The target is a pyridoxamine 5'-phosphate oxidase N-terminal domain-containing protein from the Terrabacteria group.

Target sequence: MTTLQEAFELARADQGLAVVATLRADGTIQSSVVNTGVLEHPVTGETVLAFVAHGKVKLANLRTRPQATTTFRRGWQWATVEGRAELAGPDDPQPWLDSERLRLLLREIFVAAGGTHDDWSEFDRVMDADRRTAVLVRPDRIYSNPVAQTSEATGT

Starting nanobody, numbered sequentially: QVQLVESGGGLVQAGGSLRLSCAASGIDFSLEALAWYRQDPGKQRALVARIVIAGNTKYDDSVKGRFTISRDNAKNTVHLQMNSLKPEDTAVYYCNARWGRIGLNYWGQGTQVTVSS

The predicted pose of the binder on its target:
């Protein structure tokens, strides 16, 4: 059984880059690339997959249809995380999150995605100006191709 | 200015009980994960008990069934009820409030717990 940490490991060295798919109202799929990280949910302590977004279509999809499917790949290896998104941002308020905690959460996600920054005030200003939103995905199902060292021999 | 102030430590005989309390000013405990850590001489601080915002708890195996962490957000306090105390529970106990891995991380001054035979 593939864990979230194991799936994320495929992208750890590549700033957590992953393809995320969301559902439009007409049932079609929208895909985009995001920088993901793994962190503990601030309220529940559960391990979640997270990314920062401000794309209007992706956020609109997730507000009404919270299914988010995220795929990591590295060469021939891949892993997919199916889950449900929780949004936290200036347009998606949460009772557990004030403005200071939102700034901290966006920093947490950035660092979890492998980011480094030497001026957190500048980071916060940019995130606020862009109205950046935290997307926290609780995994429902995680799957991958077979273990790379032996699975490549099967040719499937 | 954030301050966490522990109380309730002291000397107790084995088998006895203590209740540690931690009161905070300058920070809202309802927005924090709270914990008690212990430190033995020459060692790093070790987690004893943790309570997240949602109320879920986690305990070190050595204290399960004997210690209970609880929070009172209205009073801005966190407690550790320590029952069936053993000499190996002797340590300095620290209150901790944390938000995230790199975000906020505050510590109290520590309170000594000494359990005699």
């Amino acid at each position: 059984m593939t864990t979230l940490q194991e799936a994320f490991e495929l992208a750890r060295a590549d700033q957590g880059l992953a393809v995320v798919a969301t559902l439009r109202a007409d049932g079609t799929i929208q895909s985009s690339v995001v920088n993901t990280g793994v962190l503990e949910h601030p309220v529940t302590g559960e391990t979640v997959l997270a990314f920062v977004a401000h794309g209007k279509v992706k956020l609109a999809n997730l507000r009404t249809r919270p299914q988010a499917t995220t795929t990591f790949r590295r060469g021939w290896q891949w892993a997919t995380v199916e889950g449900r998104a929780e949004l936290a941002g200036p347009d998606d308020p949460q009772p557990w999150l004030d403005s200071e905690r939102l700034r901290l959460l966006l920093r947490e996600i950035f660092v979890a995605a492998g980011g480094t920054h030497d001026d957190w005030s500048e980071f916060d200003r940019v995130m606020d100006a862009d109205r950046r939103t935290a997307v926290l995905v609780r995994p429902d199902r995680i799957y991958s191709n077979p273990v790379a060292q032996t699975s490549e021999a099967t040719g499937t | 200015q954030v301050q966490l102030v522990e109380s309730g430590g002291g000397l107790v005989q084995a088998g006895g009980s203590l209740r540690l309390s931690c009161a905070a000013s300058g920070i809202d405990f309802s927005l924090e994960a709270l914990a008690w850590y212990r430190q033995d001489p020459g060692k790093q601080r070790a987690l004893v008990a943790r309570i997240v915002i949602a109320g879920n708890t986690k305990y070190d195996d050595s204290v399960k069934g004997r210690f209970t962490i609880s929070r009172d957000n209205a009073k801005n306090t966190v407690h550790l009820q320590m029952n069936s105390l053993k000499p190996e529970d002797t340590a300095v106990y620290y209150c901790n409030a944390r938000w995230g891995r790199i975000g906020l991380n505050y510590w109290g001054q520590g309170t000594q717990v000494t359990v005699s035979s």

All structures and changes in binding described here were computed, not measured.

## Step 1: E32A

E32A made predicted binding much weaker. In CDR1, E32 had formed a salt bridge with R101 on a target helix. Alanine can neither pair with arginine nor hydrogen bond through its side chain, which may explain why the complex could no longer be modelled reliably.

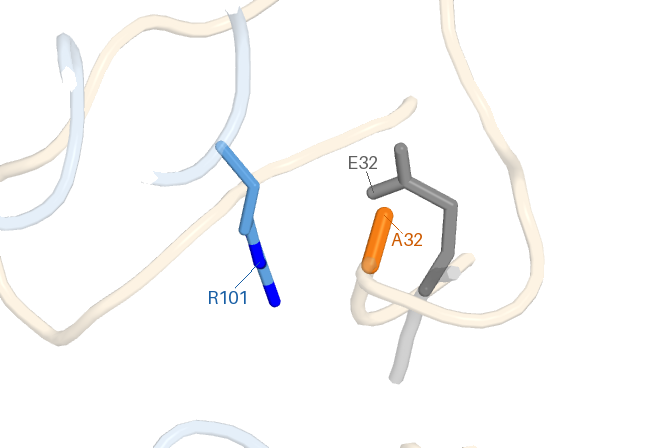
E32A beside target R101, with the old side chain gray, the new one orange and target residues blue. Only one of the repeated predictions is pictured each time, with dashes for its possible hydrogen bonds; the text follows the consensus of the predictions, so the two can differ.

## Step 2: L31F/G100I

L31F/G100I underperformed badly in silico. L31 had rested against target R101, while G100 in CDR3 only grazed target E108. Both swaps added bulk, and either could have disrupted the fit, but no dependable pose emerged to separate their effects.

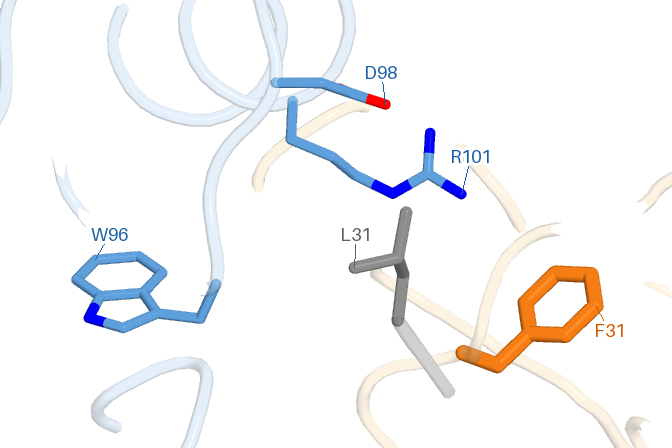
L31F near target W96, D98 and R101, overlaid on the earlier pose.

## Step 3: I27L/V52A

Predicted binding was weaker with I27L/V52A. Binder position 27 made no lasting target contact before or after. In CDR2, alanine still touched target T44, as valine had. Its smaller surface may have packed less well, though the CDR1 swap could also have been responsible.

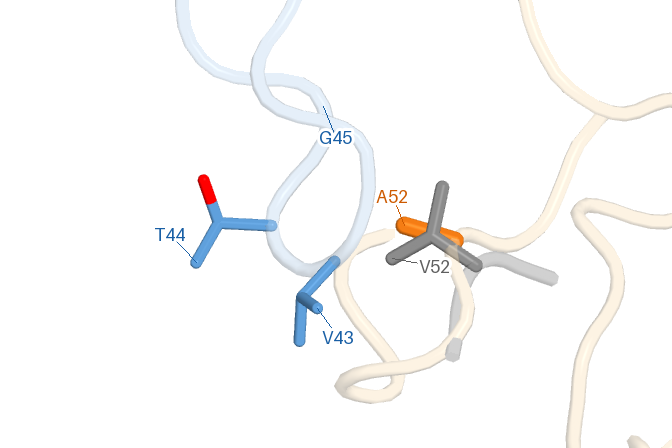
V52A with target V43, T44 and G45.

## Step 4: R101E/G103N

R101E/G103N was expected to hurt severely. The binder's R101 and G103, both in CDR3, had hydrogen bonded through their backbones to target E108, and the variant's placement was uncertain. A new glutamate might repel E108, or asparagine might strain a loop shaped around glycine.

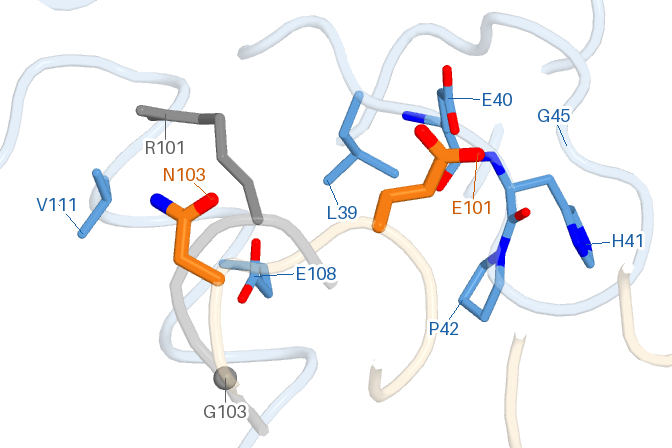
R101E/G103N overlaid on the earlier pose, with target residues including E40, E108 and V111.

## Step 5: G103E

With G103E alone, predicted binding was far weaker. Glycine's backbone bond to target E108 gave way to an unreliable pose. Placing an acid beside another acid plausibly cost both charge repulsion and space.

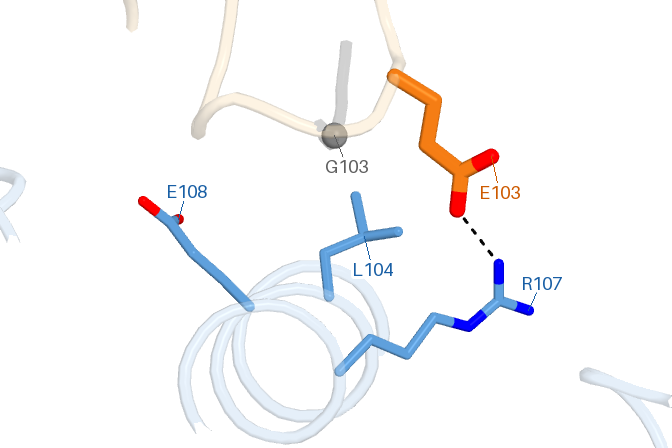
G103E among target L104, R107 and E108.

## Step 6: E32D/I53Y

E32D/I53Y underperformed by a wide margin in silico, with no trustworthy pose. E32 had paired with target R101, and I53 in CDR2 had met target V43 through both packing and a backbone-to-backbone hydrogen bond. Aspartate might have been too short, or tyrosine too large.

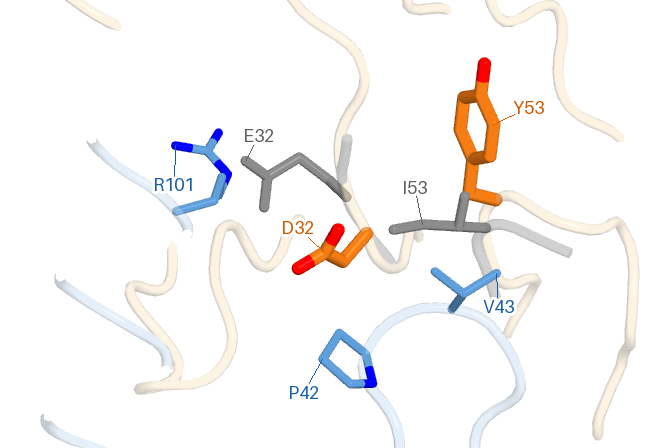
E32D/I53Y overlaid on the earlier pose, with target P42, V43 and R101.

## Step 7: L31F/G103S

L31F/G103S also gave much weaker predicted binding. The model could not settle on an arrangement, leaving L31's former contact with target R101 and G103's with target E108 unaccounted for. This step and step 2 shared L31F, which cast suspicion on the ring without isolating it.

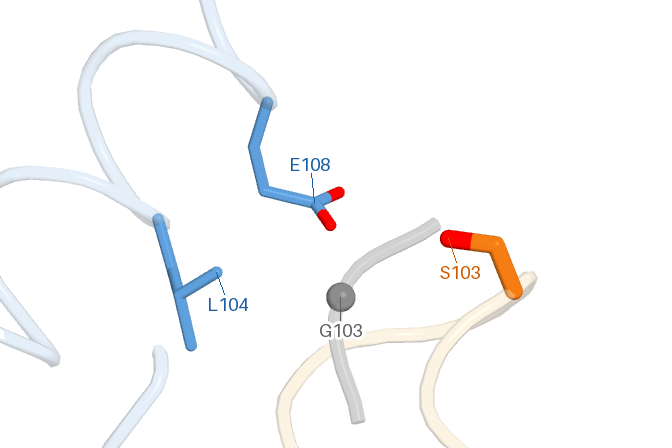
G103S near target L104 and E108, overlaid on the earlier pose.

## Step 8: G100S

G100S was expected to hurt greatly. Although G100 had hardly touched target E108, even a small side chain here left the docking uncertain. CDR3 may need glycine's backbone freedom or lack of bulk, which would also fit the result with isoleucine.

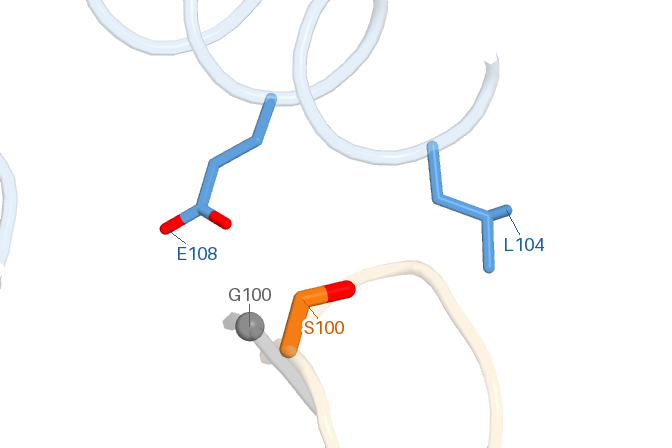
G100S beside target L104 and E108.

## Step 9: R50N/G103S

R50N/G103S outperformed the starting design in silico and became the best design so far. S103 kept the backbone bond to target E108, added a side-chain hydrogen bond to it and nestled against target L104. A small, neutral hydroxyl suits a neighbouring carboxylate. In CDR2, N50 gave up arginine's salt bridge with target E40, while binder L31 gained a backbone bond to target R101.

The new contacts made serine the likelier contributor, though the swaps were not separated. Its acceptance here also pointed further toward L31F as the trouble in step 7.

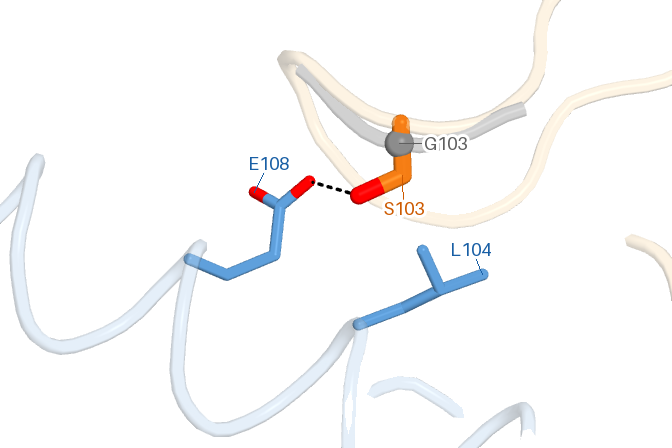
G103S with target L104 and E108.

## Step 10: E32Y

Adding E32Y made predicted binding stronger, and it was carried forward alongside R50N/G103S. Tyrosine replaced the salt bridge to target R101 with a hydrogen bond, and binder L31's backbone bond to that arginine disappeared. A negative charge was therefore not essential. Taken with alanine and aspartate, this suggested that reach and a polar tip mattered, although the contacts did not explain tyrosine's advantage over glutamate.

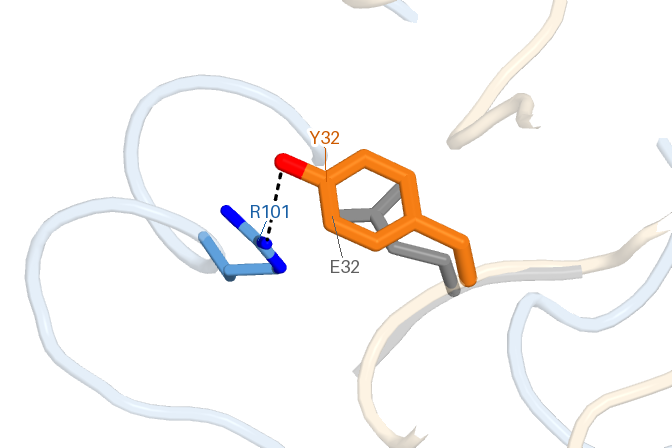
E32Y beside target R101.

## Step 11: V52L/S103A

V52L/S103A fell far short of the best design so far in silico. A103 retained the packing on target L104 and the backbone bond to target E108, but lost the hydroxyl's bond. L52 only brushed target V43, T44 and G45, where valine had sat against T44, and binder I53 lost its backbone pairing with V43. Both CDR2 and CDR3 gave up contacts, so either swap could have contributed.

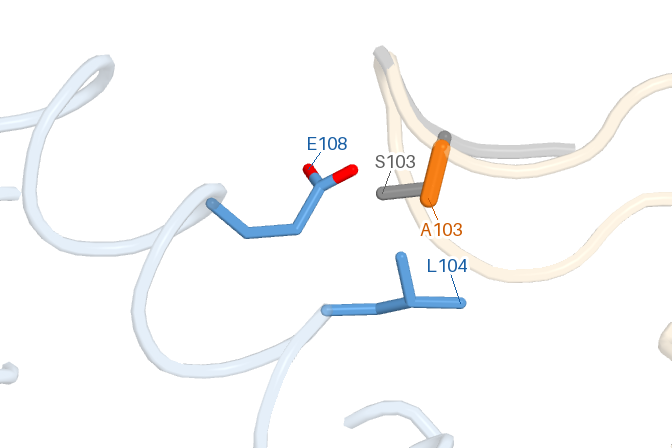
S103A with target L104 and E108.

## Step 12: I53A

Predicted binding weakened with I53A. Alanine still touched target V43, but the backbone hydrogen bond to it was gone, and neighbouring binder A54 no longer packed against target T44. Isoleucine's branched side chain probably helped hold CDR2 in register with this target loop.

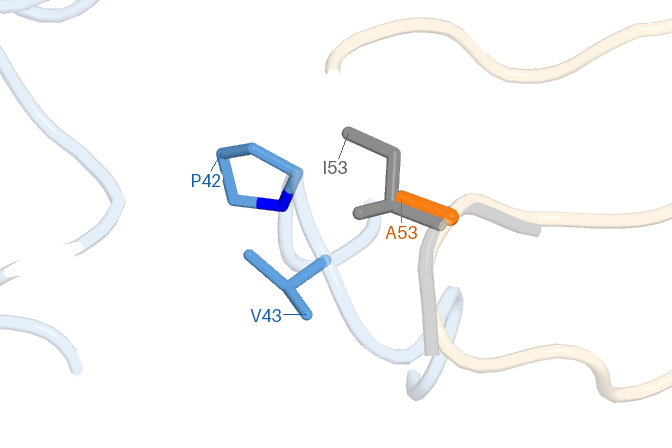
I53A near target P42 and V43.

## Step 13: A33F

A33F left predicted binding essentially unchanged and was not kept at this point. Alanine at this CDR1 position had made no stable contact, whereas phenylalanine lay against target P42, V43 and G45. Binder R98 also gained a salt bridge with target E40, but L31 lost its packing on target R101. The gains and the loss may have cancelled.

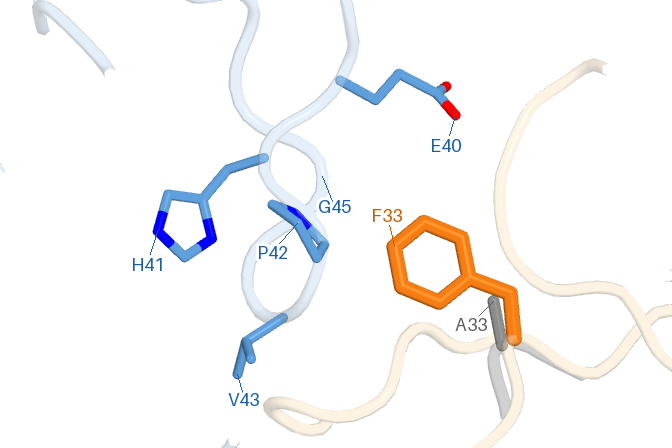
A33F against target E40, H41, P42, V43 and G45.

## Step 14: L31Y/I102K

L31Y/I102K was expected to hurt sharply, and no credible pose remained. L31 had lain against target R101, while I102 in CDR3 had bonded through its backbone to target E108 and packed on E108 and V111. Lysine may suit that partly nonpolar patch poorly, but this was also another variant with a ring at binder position 31.

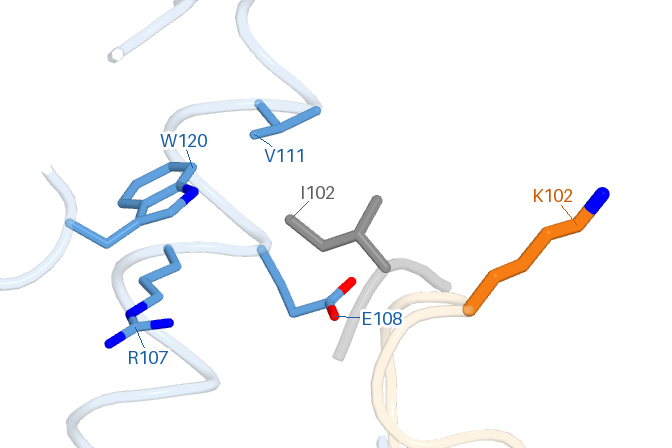
I102K overlaid on the earlier pose, with target R107, E108, V111 and W120.

## Step 15: V52Y/S103G

V52Y/S103G performed about as well in silico as the best design so far, which stayed in place. Y52 kept the contact with target T44, extended it to E40 and G45, and hydrogen bonded to E40. Binder N56 now touched T44, and binder K58 formed a salt bridge with E40 and a hydrogen bond to the G45 backbone. G103, however, retained only the backbone bond to target E108. Gains in CDR2 may have offset the loss of serine.

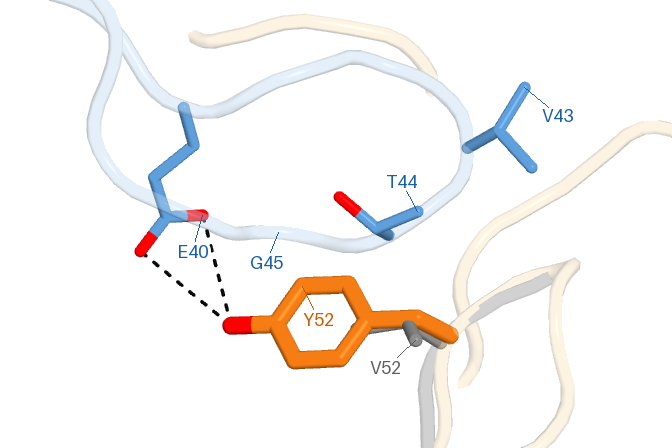
V52Y with target E40, V43, T44 and G45.

## Step 16: A33F/N50R

Predicted binding grew stronger with A33F/N50R, and both swaps joined the best design so far. F33 again covered target P42, V43 and G45, while the restored R50 regained the salt bridge with target E40 that asparagine lacked. Since A33F alone had been neutral, arginine made the difference in this setting. N50R was not tried alone, so whether it needed the ring remained open.

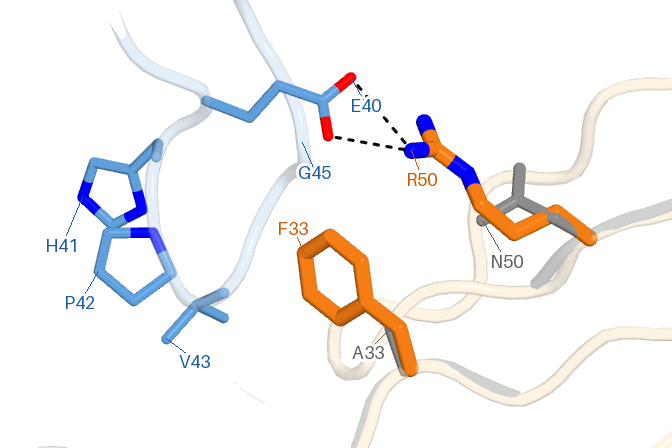
A33F/N50R with target E40, H41, P42, V43 and G45.

## Step 17: L31E

L31E underperformed in silico and was dropped. Glutamate kept the backbone bond to target R101 that leucine made in the best design so far, and added a salt bridge to it. Binder I102 also gained packing on target R107. These contacts did not explain the decline, though the cost of stripping water from a carboxylate might.

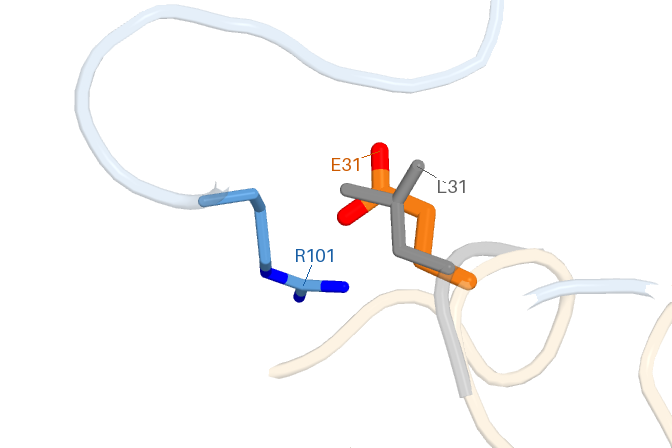
L31E beside target R101.

## The final design and what the target wants

The best design overall came from step 16 and differed from the start by E32Y/A33F/G103S. Its predicted binding was far stronger, and its interface was modelled with confidence.

Final sequence: QVQLVESGGGLVQAGGSLRLSCAASGIDFSLYFLAWYRQDPGKQRALVARIVIAGNTKYDDSVKGRFTISRDNAKNTVHLQMNSLKPEDTAVYYCNARWGRISLNYWGQGTQVTVSS

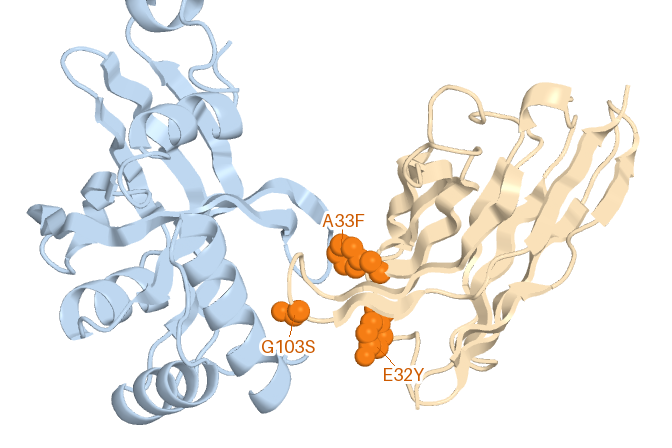
The final complex, with the target pale blue, the binder pale orange and side chains that differ from the start as orange spheres.

The predictions favored a binder that gripped both the target's E40–G45 stretch and its helical face from R101 to V111. Along the first, they favored a positive R50 opposite target E40, together with an aromatic F33 over target P42, V43 and G45. Branched, nonpolar V52 and I53 suited the neighbouring surface, where binder I53 and A54 paired backbones with target V43 and binder N56 bonded to the T44 backbone.

On the helix, they favored leucine at binder position 31 and a long hydrogen-bonding side chain at 32, preferably tyrosine, facing target R101. CDR3 did best with glycine at 100 and a small hydroxyl at 103, with the backbone of binder residues 101–103 engaging target E108. Binder I102 covered target V111, while binder W99 and L104, neither of them varied, packed on target L104. W99 also reached target P42, linking the two surfaces.

The clearest swaps to avoid were alanine at binder positions 32 or 53, serine at 100, and glutamate at 31 or 103. Rings at 31, leucine at 52, glutamate at 101 and lysine at 102 were suspect, but were tested only in pairs. Extra contacts, even salt bridges, did not by themselves ensure stronger predicted binding.